Scientist: This site on Phage-Associated Protein, from Phytoplasma, mixes aromatic rings with polar side chains and exposed backbone. How does a minibinder cover the greasy parts while satisfying the polar groups it buries?

The target sequence is: MKNNNQINVFDVANYIIENNPHKTTHMKLHKMIYYAYAKYLMKHNSLPNFKDSFRAWVYGPVLPELYNEFKEFTYLPINKLSPKGNSTKINSTLKKNIDFIIELYGAKTGNELADLTHQELPWELSYNGNITWDKNVILDQTIYDFFKNNLNRIQK

The 91-residue starting binder is: MSFKDLSKKEKKELKKLQRKTAKEVLEKAKSNGSSLELYKKSGLSKEEFVENVEFLVAARLPVNTNAPPQIGLSDEVMEEIVKKIFKGEDQ

The predicted pose of the binder on its target:
């Protein structure tokens, strides 16, 4: 059930774009949000208001609504914030979680992050050769089960 | 499932689609300047810029095709894209 104090994925995306000291490409943004989401699931019983589930794509987990919002930045790092988001809505607890993911993964390339996700069960179980990414849903339960036994990937 | 698992016919058809899709992406981007100019403006390393281009081309493949599942771009196609962007002779 959504709660009335929901943040959305664009709030988180804007926060990462604003606070990542390294360039934020499309691939990096999706992967960093994926790991932040995994970290959130480990610590909370409620979910952010992400309308779509992550999809297992050939280059790792992807969030369709995020891709659609930022796809216009074809070659450049993402350098504009989404008007659909407001990073000031993110509370201090979630900021700490996102800041840690930025520290852990912000300097890695999109390919390095995609390679990491390819080694992880949520992607492996969900990536099954379907033609379109809308059919390769990564279940929240699969994310939770994997990361509770692999905390080192989202904690130091 | 990887590109290497496809038959020779399937590989040929997929490469053709990848090349067509890459051409469309590169042409659309030219409204913002040449690909080399965009690379220089990006502040990305060459490797990161190429990764970003690869991501954008591959993301459009499912829309344009009956092709096999979402498989990454072949090395051959990526070499062609890199050559086109960085031929270096852009006068």
């Amino acid at each position: 059930m959504k709660n009335n104090n929901q943040i959305n994925v664009f709030d988180v995306a804007n926060y990462i774009i604003e606070n990542n000291p390294h360039k934020t490409t499309h691939m990096k943004l999706h992967k960093m949000i994926y790991y932040a989401y995994a970290k959130y699931l480990m610590k909370h019983n409620s979910l952010p208001n992400f309308k779509d589930s992550f999809r297992a794509w050939v280059y790792g987990p992807v969030l369709p609504e995020l891709y659609n919002e930022f796809k216009e930045f074809t070659y450049l790092p993402i350098n504009k914030l989404s008007p659909k988001g407001n990073s000031t809505k993110i509370n201090s607890t979630l900021k700490k979680n996102i800041d840690f993911i930025i520290e852990l993964y912000g300097a890695k390339t999109g390919n390095e992050l995609a390679d990491l996700t390819h080694q992880e069960l949520p992607w492996e179980l969900s990536y099954n050769g379907n033609i379109t990414w809308d059919k390769n849903v990564i279940l929240d339960q699969t994310i939770y089960d994997f990361f509770k036994n692999n905390l080192n990937r989202i904690q130091k | 499932m990887s590109f290497k698992d496809l038959s020779k016919k399937e590989k040929k058809e997929l490469k053709k689609l990848q090349r067509k899709t890459a051409k469309e992406v590169l042409e659309k981007a030219k409204s913002n300047g040449s690909s080399l100019e965009l690379y220089k403006k990006s502040g990305l390393s060459k490797e990161e810029f190429v990764e970003n281009v690869e991501f954008l081309v591959a993301a459009r493949l499912p829309v344009n095709t009956n092709a096999p599942p979402q498989i990454g771009l072949s090395d051959e196609v990526m070499e062609e894209i890199v050559k086109k962007i960085f031929k270096g002779e852009d006068q």

Colleague: Structures and outcomes here are computed rather than measured, with each swap's effect inferred from how a model scores the predicted interface. Each step is compared with the parent sequence, the best design up to that point.

Scientist: What does E54L, in the binder's third helix, do?

Colleague: It ranks lower. E54 lies against target Y59 and hydrogen-bonds to it, whereas the leucine variant cannot be placed reliably. Leucine's side chain cannot make that bond, which may be the cost.

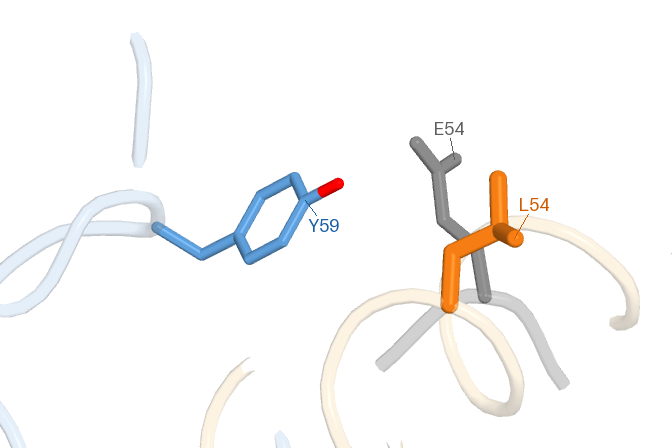
E54L beside target Y59, with the old side chain gray, the new one orange and the target blue. The close-ups each come from a single predicted structure, whose polar contacts are dashed; the text counts only contacts that most of the models share.

Scientist: And next door, F55L?

Colleague: A large predicted loss. F55 nestles against target H26, M27, W57 and Y67, and with leucine the model finds no convincing arrangement. This largely aromatic pocket probably needs a broad, flat ring to fill it.

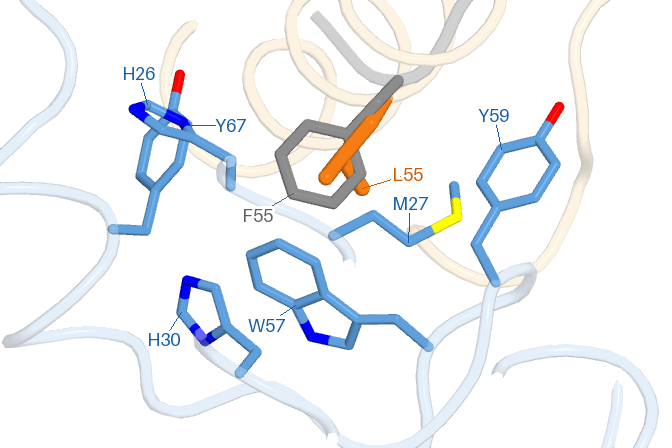
F55L among target H26, M27, H30, W57, Y59 and Y67.

Scientist: What about E48H, earlier in that helix?

Colleague: It is far inferior by the score. E48 rests on target T109, and the histidine variant's placement is uncertain. Glutamate's charge or flexibility may matter, but that contact hardly explains so large a drop.

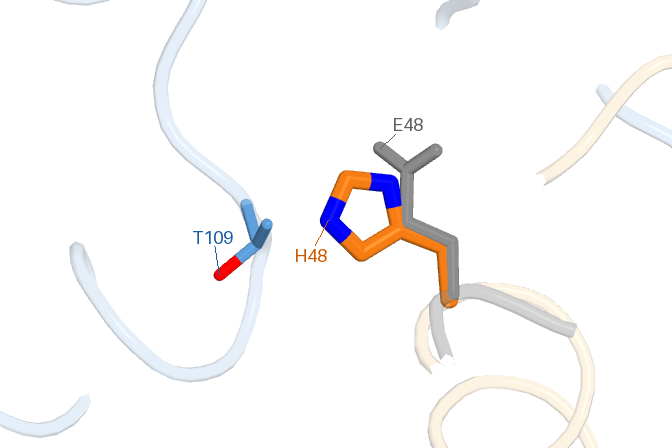
E48H near target T109, with the variant laid onto the earlier design's pose.

Scientist: How does Q70E fare, in the loop after that helix?

Colleague: It ranks about level and is not kept. Q70 touches target W57, V58, I131 and W133, hydrogen-bonding to W57 and, through its backbone, to Y127. Glutamate only grazes target V58, Y127 and G129. Meanwhile binder E51 gains a bond to the backbone of target G110, which may compensate.

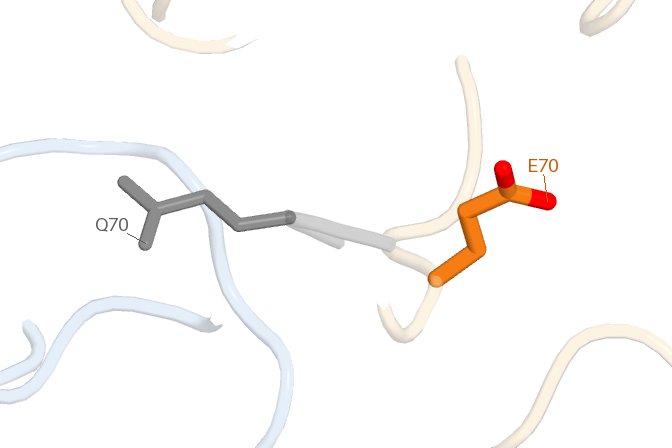
Q70E, with the old binder laid onto the new pose.

Scientist: What about reversing a charge in the first helix with K28E?

Colleague: That ranks higher and joins the parent sequence. Neither residue holds a steady contact with the target. Elsewhere, binder A29 meets target T74, binder L56 meets target Y67, and binder F55 trades target Y67 for H30. An electrostatic effect is plausible, but the contacts don't establish a cause.

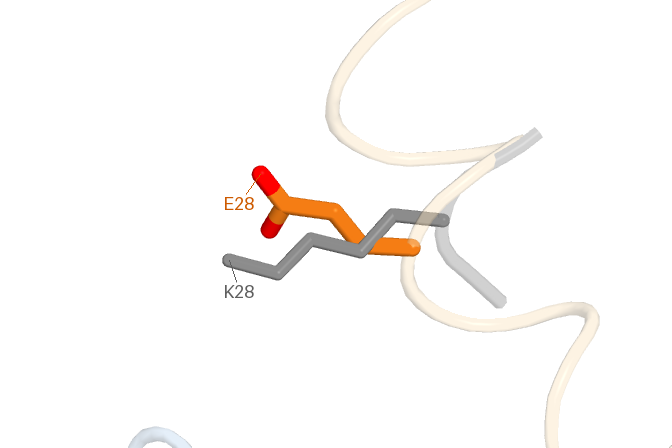
The K28E swap on the binder.

Scientist: Back in the third helix, what does E51D do?

Colleague: It makes the design less likely to bind, by the model. E51 sits against target G110 and N111, hydrogen-bonding to both backbones and to the N111 side chain. Aspartate still touches N111 but loses those bonds. It has the same charge with one carbon less, so reach seems to matter.

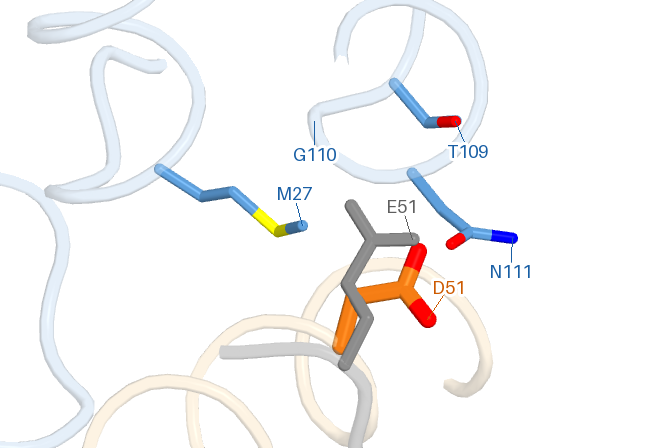
E51D with target M27, T109, G110 and N111.

Scientist: And E51N?

Colleague: Also inferior by the score, so E51 stays. Asparagine likewise touches target N111 without glutamate's bonds, and a new bond from binder N32 to the backbone of target E72 does not make up the difference. Charged or neutral, the shorter side chain appears unable to span the gap.

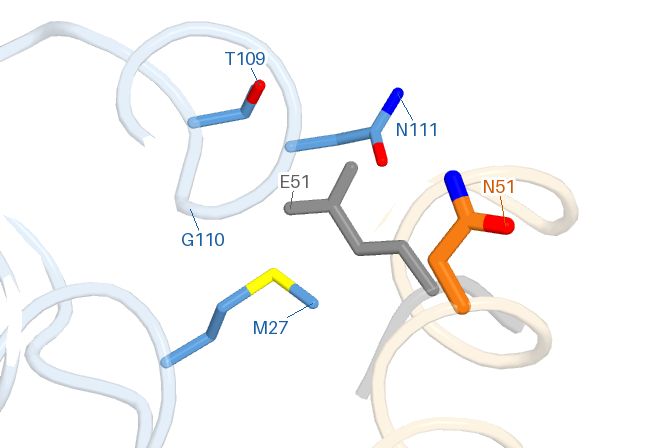
E51N with target M27, T109, G110 and N111.

Scientist: One position along, what happens with N52S?

Colleague: A predicted gain, and it is carried forward. N52 touches target T25 and hydrogen-bonds to the backbone of target Y75. Serine keeps the bond and settles against Y75 itself, so a smaller polar group may fit more snugly. Other contacts shift too: binder S42 and E51 pick up target P77 and T109 respectively, binder F55 returns to target Y67, and binder L26 leaves target Y75.

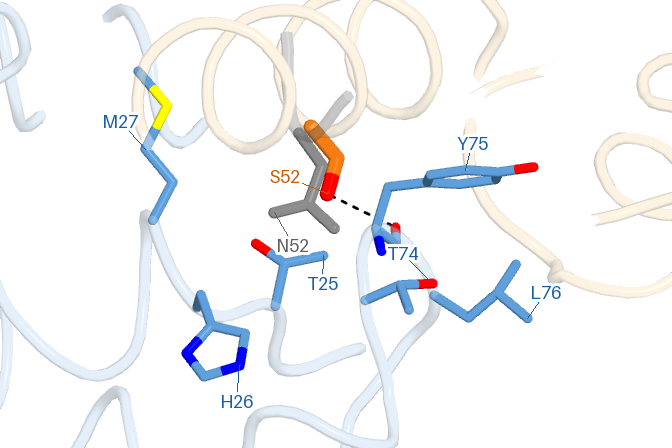
N52S with target T25, H26, M27, T74, Y75 and L76.

Scientist: How about A29Q, in the first helix?

Colleague: It is superior by the score and enters the parent sequence. Alanine only brushes target Y75. Glutamine lies along target Y75 and L76 and hydrogen-bonds to T74 and the backbone of E72, so its length and amide tip seem to suit this edge. Binder L26 also regains target Y75, and binder R60 forms a hydrogen bond to target Y67.

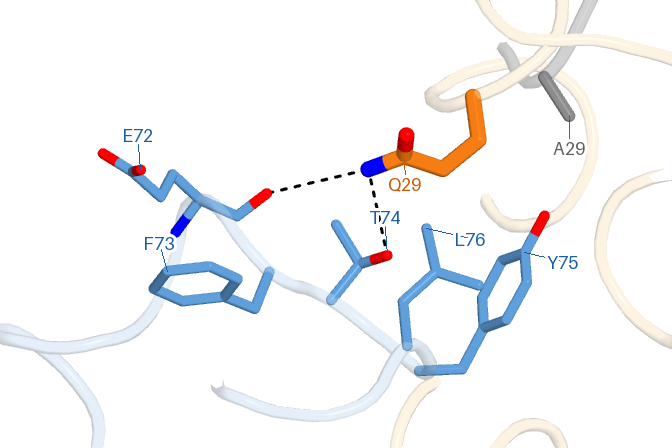
A29Q with target E72, F73, T74, Y75 and L76.

Scientist: What does L56M do in the third helix?

Colleague: The ranking is essentially unchanged, so leucine remains. L56 contacts target T74 and Y75. The more flexible methionine adds target H26 and Y67, while binder L38 reaches target Y75. Either hydrophobic residue seems adequate, and touching more residues need not improve a design.

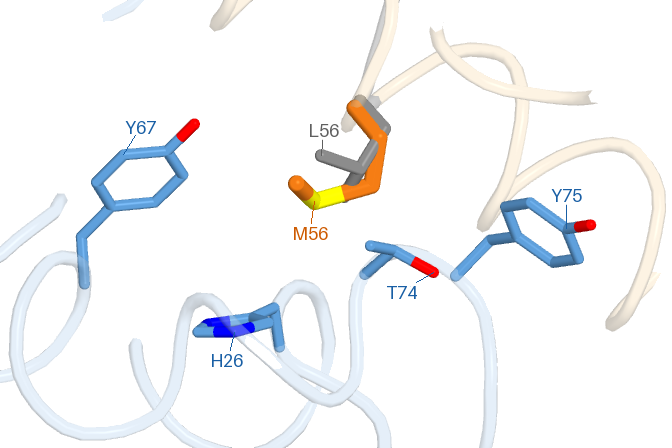
L56M with target H26, Y67, T74 and Y75.

Scientist: And P62V, in the loop just beyond?

Colleague: It ranks lower. Proline has no lasting target contact, while valine reaches target W57 and W133. Despite that and some added packing elsewhere, binder Q29 loses target L76 and binder R60 loses its bond to target Y67. Proline restricts the backbone, so it may hold the loop in a shape that helps other contacts.

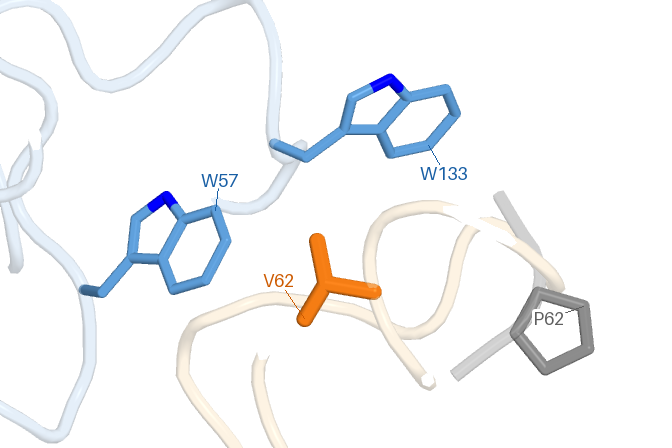
P62V near target W57 and W133, with the old binder laid onto the new pose.

Scientist: Returning to binder position 52, what about S52W?

Colleague: By the model, that design is far less likely to bind. In the parent sequence, serine fits against target T25 and Y75 and bonds to the Y75 backbone. With tryptophan, no dependable complex emerges. Since serine also outranks asparagine, the likely explanation is limited room.

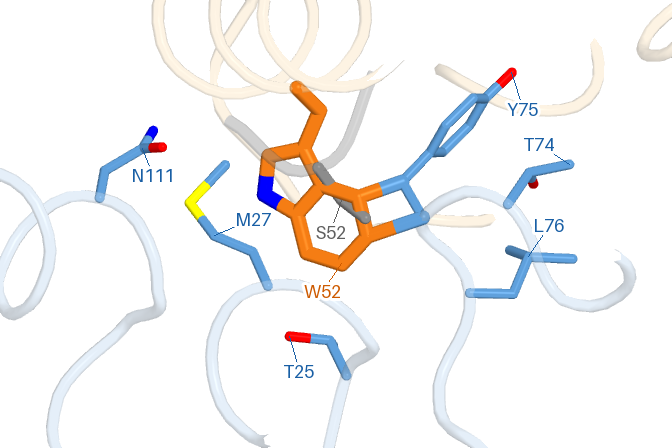
S52W with target T25, M27, T74, Y75, L76 and N111.

Scientist: What comes of R60Y, late in the third helix?

Colleague: A large predicted loss. Arginine hydrogen-bonds to target Y67, whereas tyrosine finds no consistent partner, although binder F55 gains contact with target Y59. A rigid ring probably cannot put its polar group where arginine's long, flexible chain does.

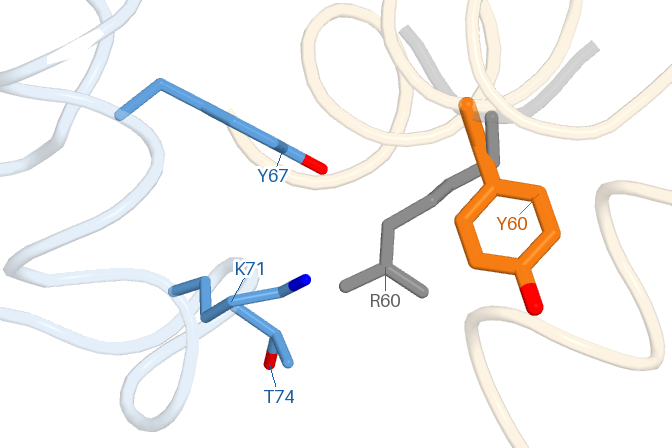
R60Y with target Y67, K71 and T74.

Scientist: And M1I, at the binder's amino terminus?

Colleague: It is about even by the score, and methionine stays. M1 leans on target N130, while isoleucine skims target N128 and G129. This contact appears to contribute little.

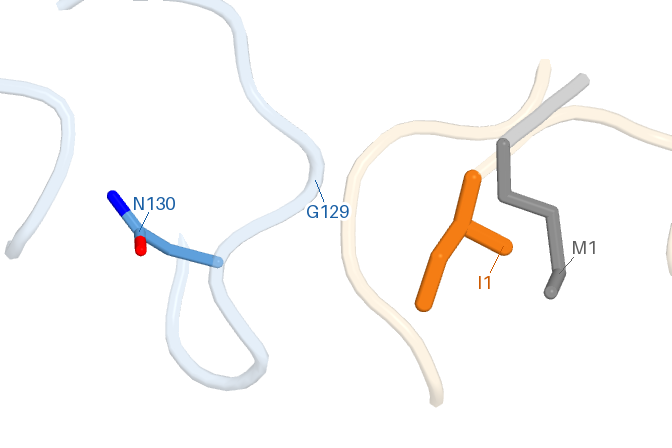
M1I near target G129 and N130.

Scientist: What about Q29F, back in the first helix?

Colleague: It ranks far lower. Phenylalanine still touches target Y75, but gives up glutamine's contact with L76 and its bonds to T74 and the E72 backbone. Binder V25 and L26 also lose target Y75, and binder L38 loses target L76. With both alanine and phenylalanine below glutamine, this position seems to reward hydrogen bonding over bulk.

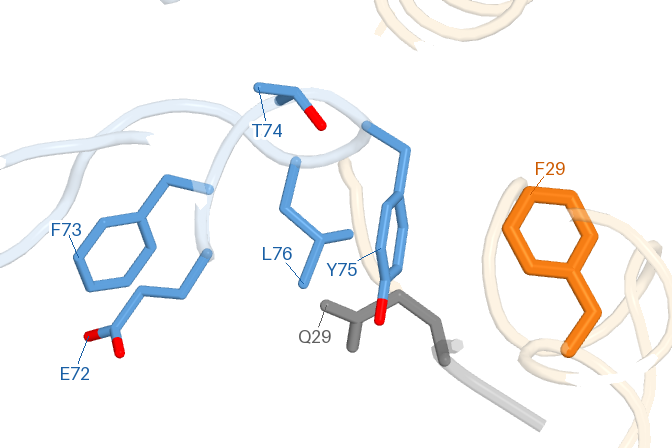
Q29F with target E72, F73, T74, Y75 and L76.

Scientist: Which design is best overall?

Colleague: The one carrying K28E/N52S/A29Q, which ranks far higher than the start and has a confidently predicted interface.

Its sequence is: MSFKDLSKKEKKELKKLQRKTAKEVLEEQKSNGSSLELYKKSGLSKEEFVESVEFLVAARLPVNTNAPPQIGLSDEVMEEIVKKIFKGEDQ

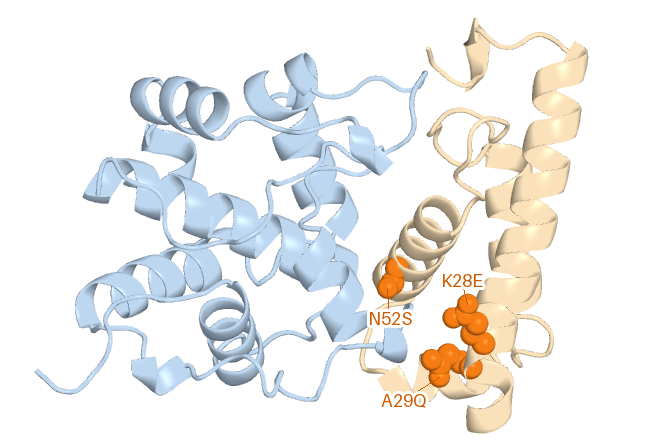
The final complex, with the target pale blue, the binder pale orange and the K28E/N52S/A29Q side chains as orange spheres.

Scientist: So what does this target want from a binder?

Colleague: The predictions favor a hydrophobic center bordered by polar side chains of suitable length. At the center, binder F55 sets an aromatic ring among target H26, M27, W57 and Y67. Binder V25, L26, F49, V53 and L56 surround target Y75, with methionine tolerated at 56.

Around that, they favor binder Q29 reaching target E72 and T74, a small S52 bonding to the target's Y75 backbone, and a full-length E51 engaging target G110 and N111. Binder E54 and R60 supply hydrogen bonds to target Y59 and Y67 respectively. Glutamate is also preferred at binder positions 28 and 48, and proline at 62, for less certain reasons.

The swaps to avoid, by the model, are those that shorten binder position 51, crowd 52, remove the ring at 55, or replace the flexible polar side chains at 29, 54 and 60 with greasy or aromatic ones.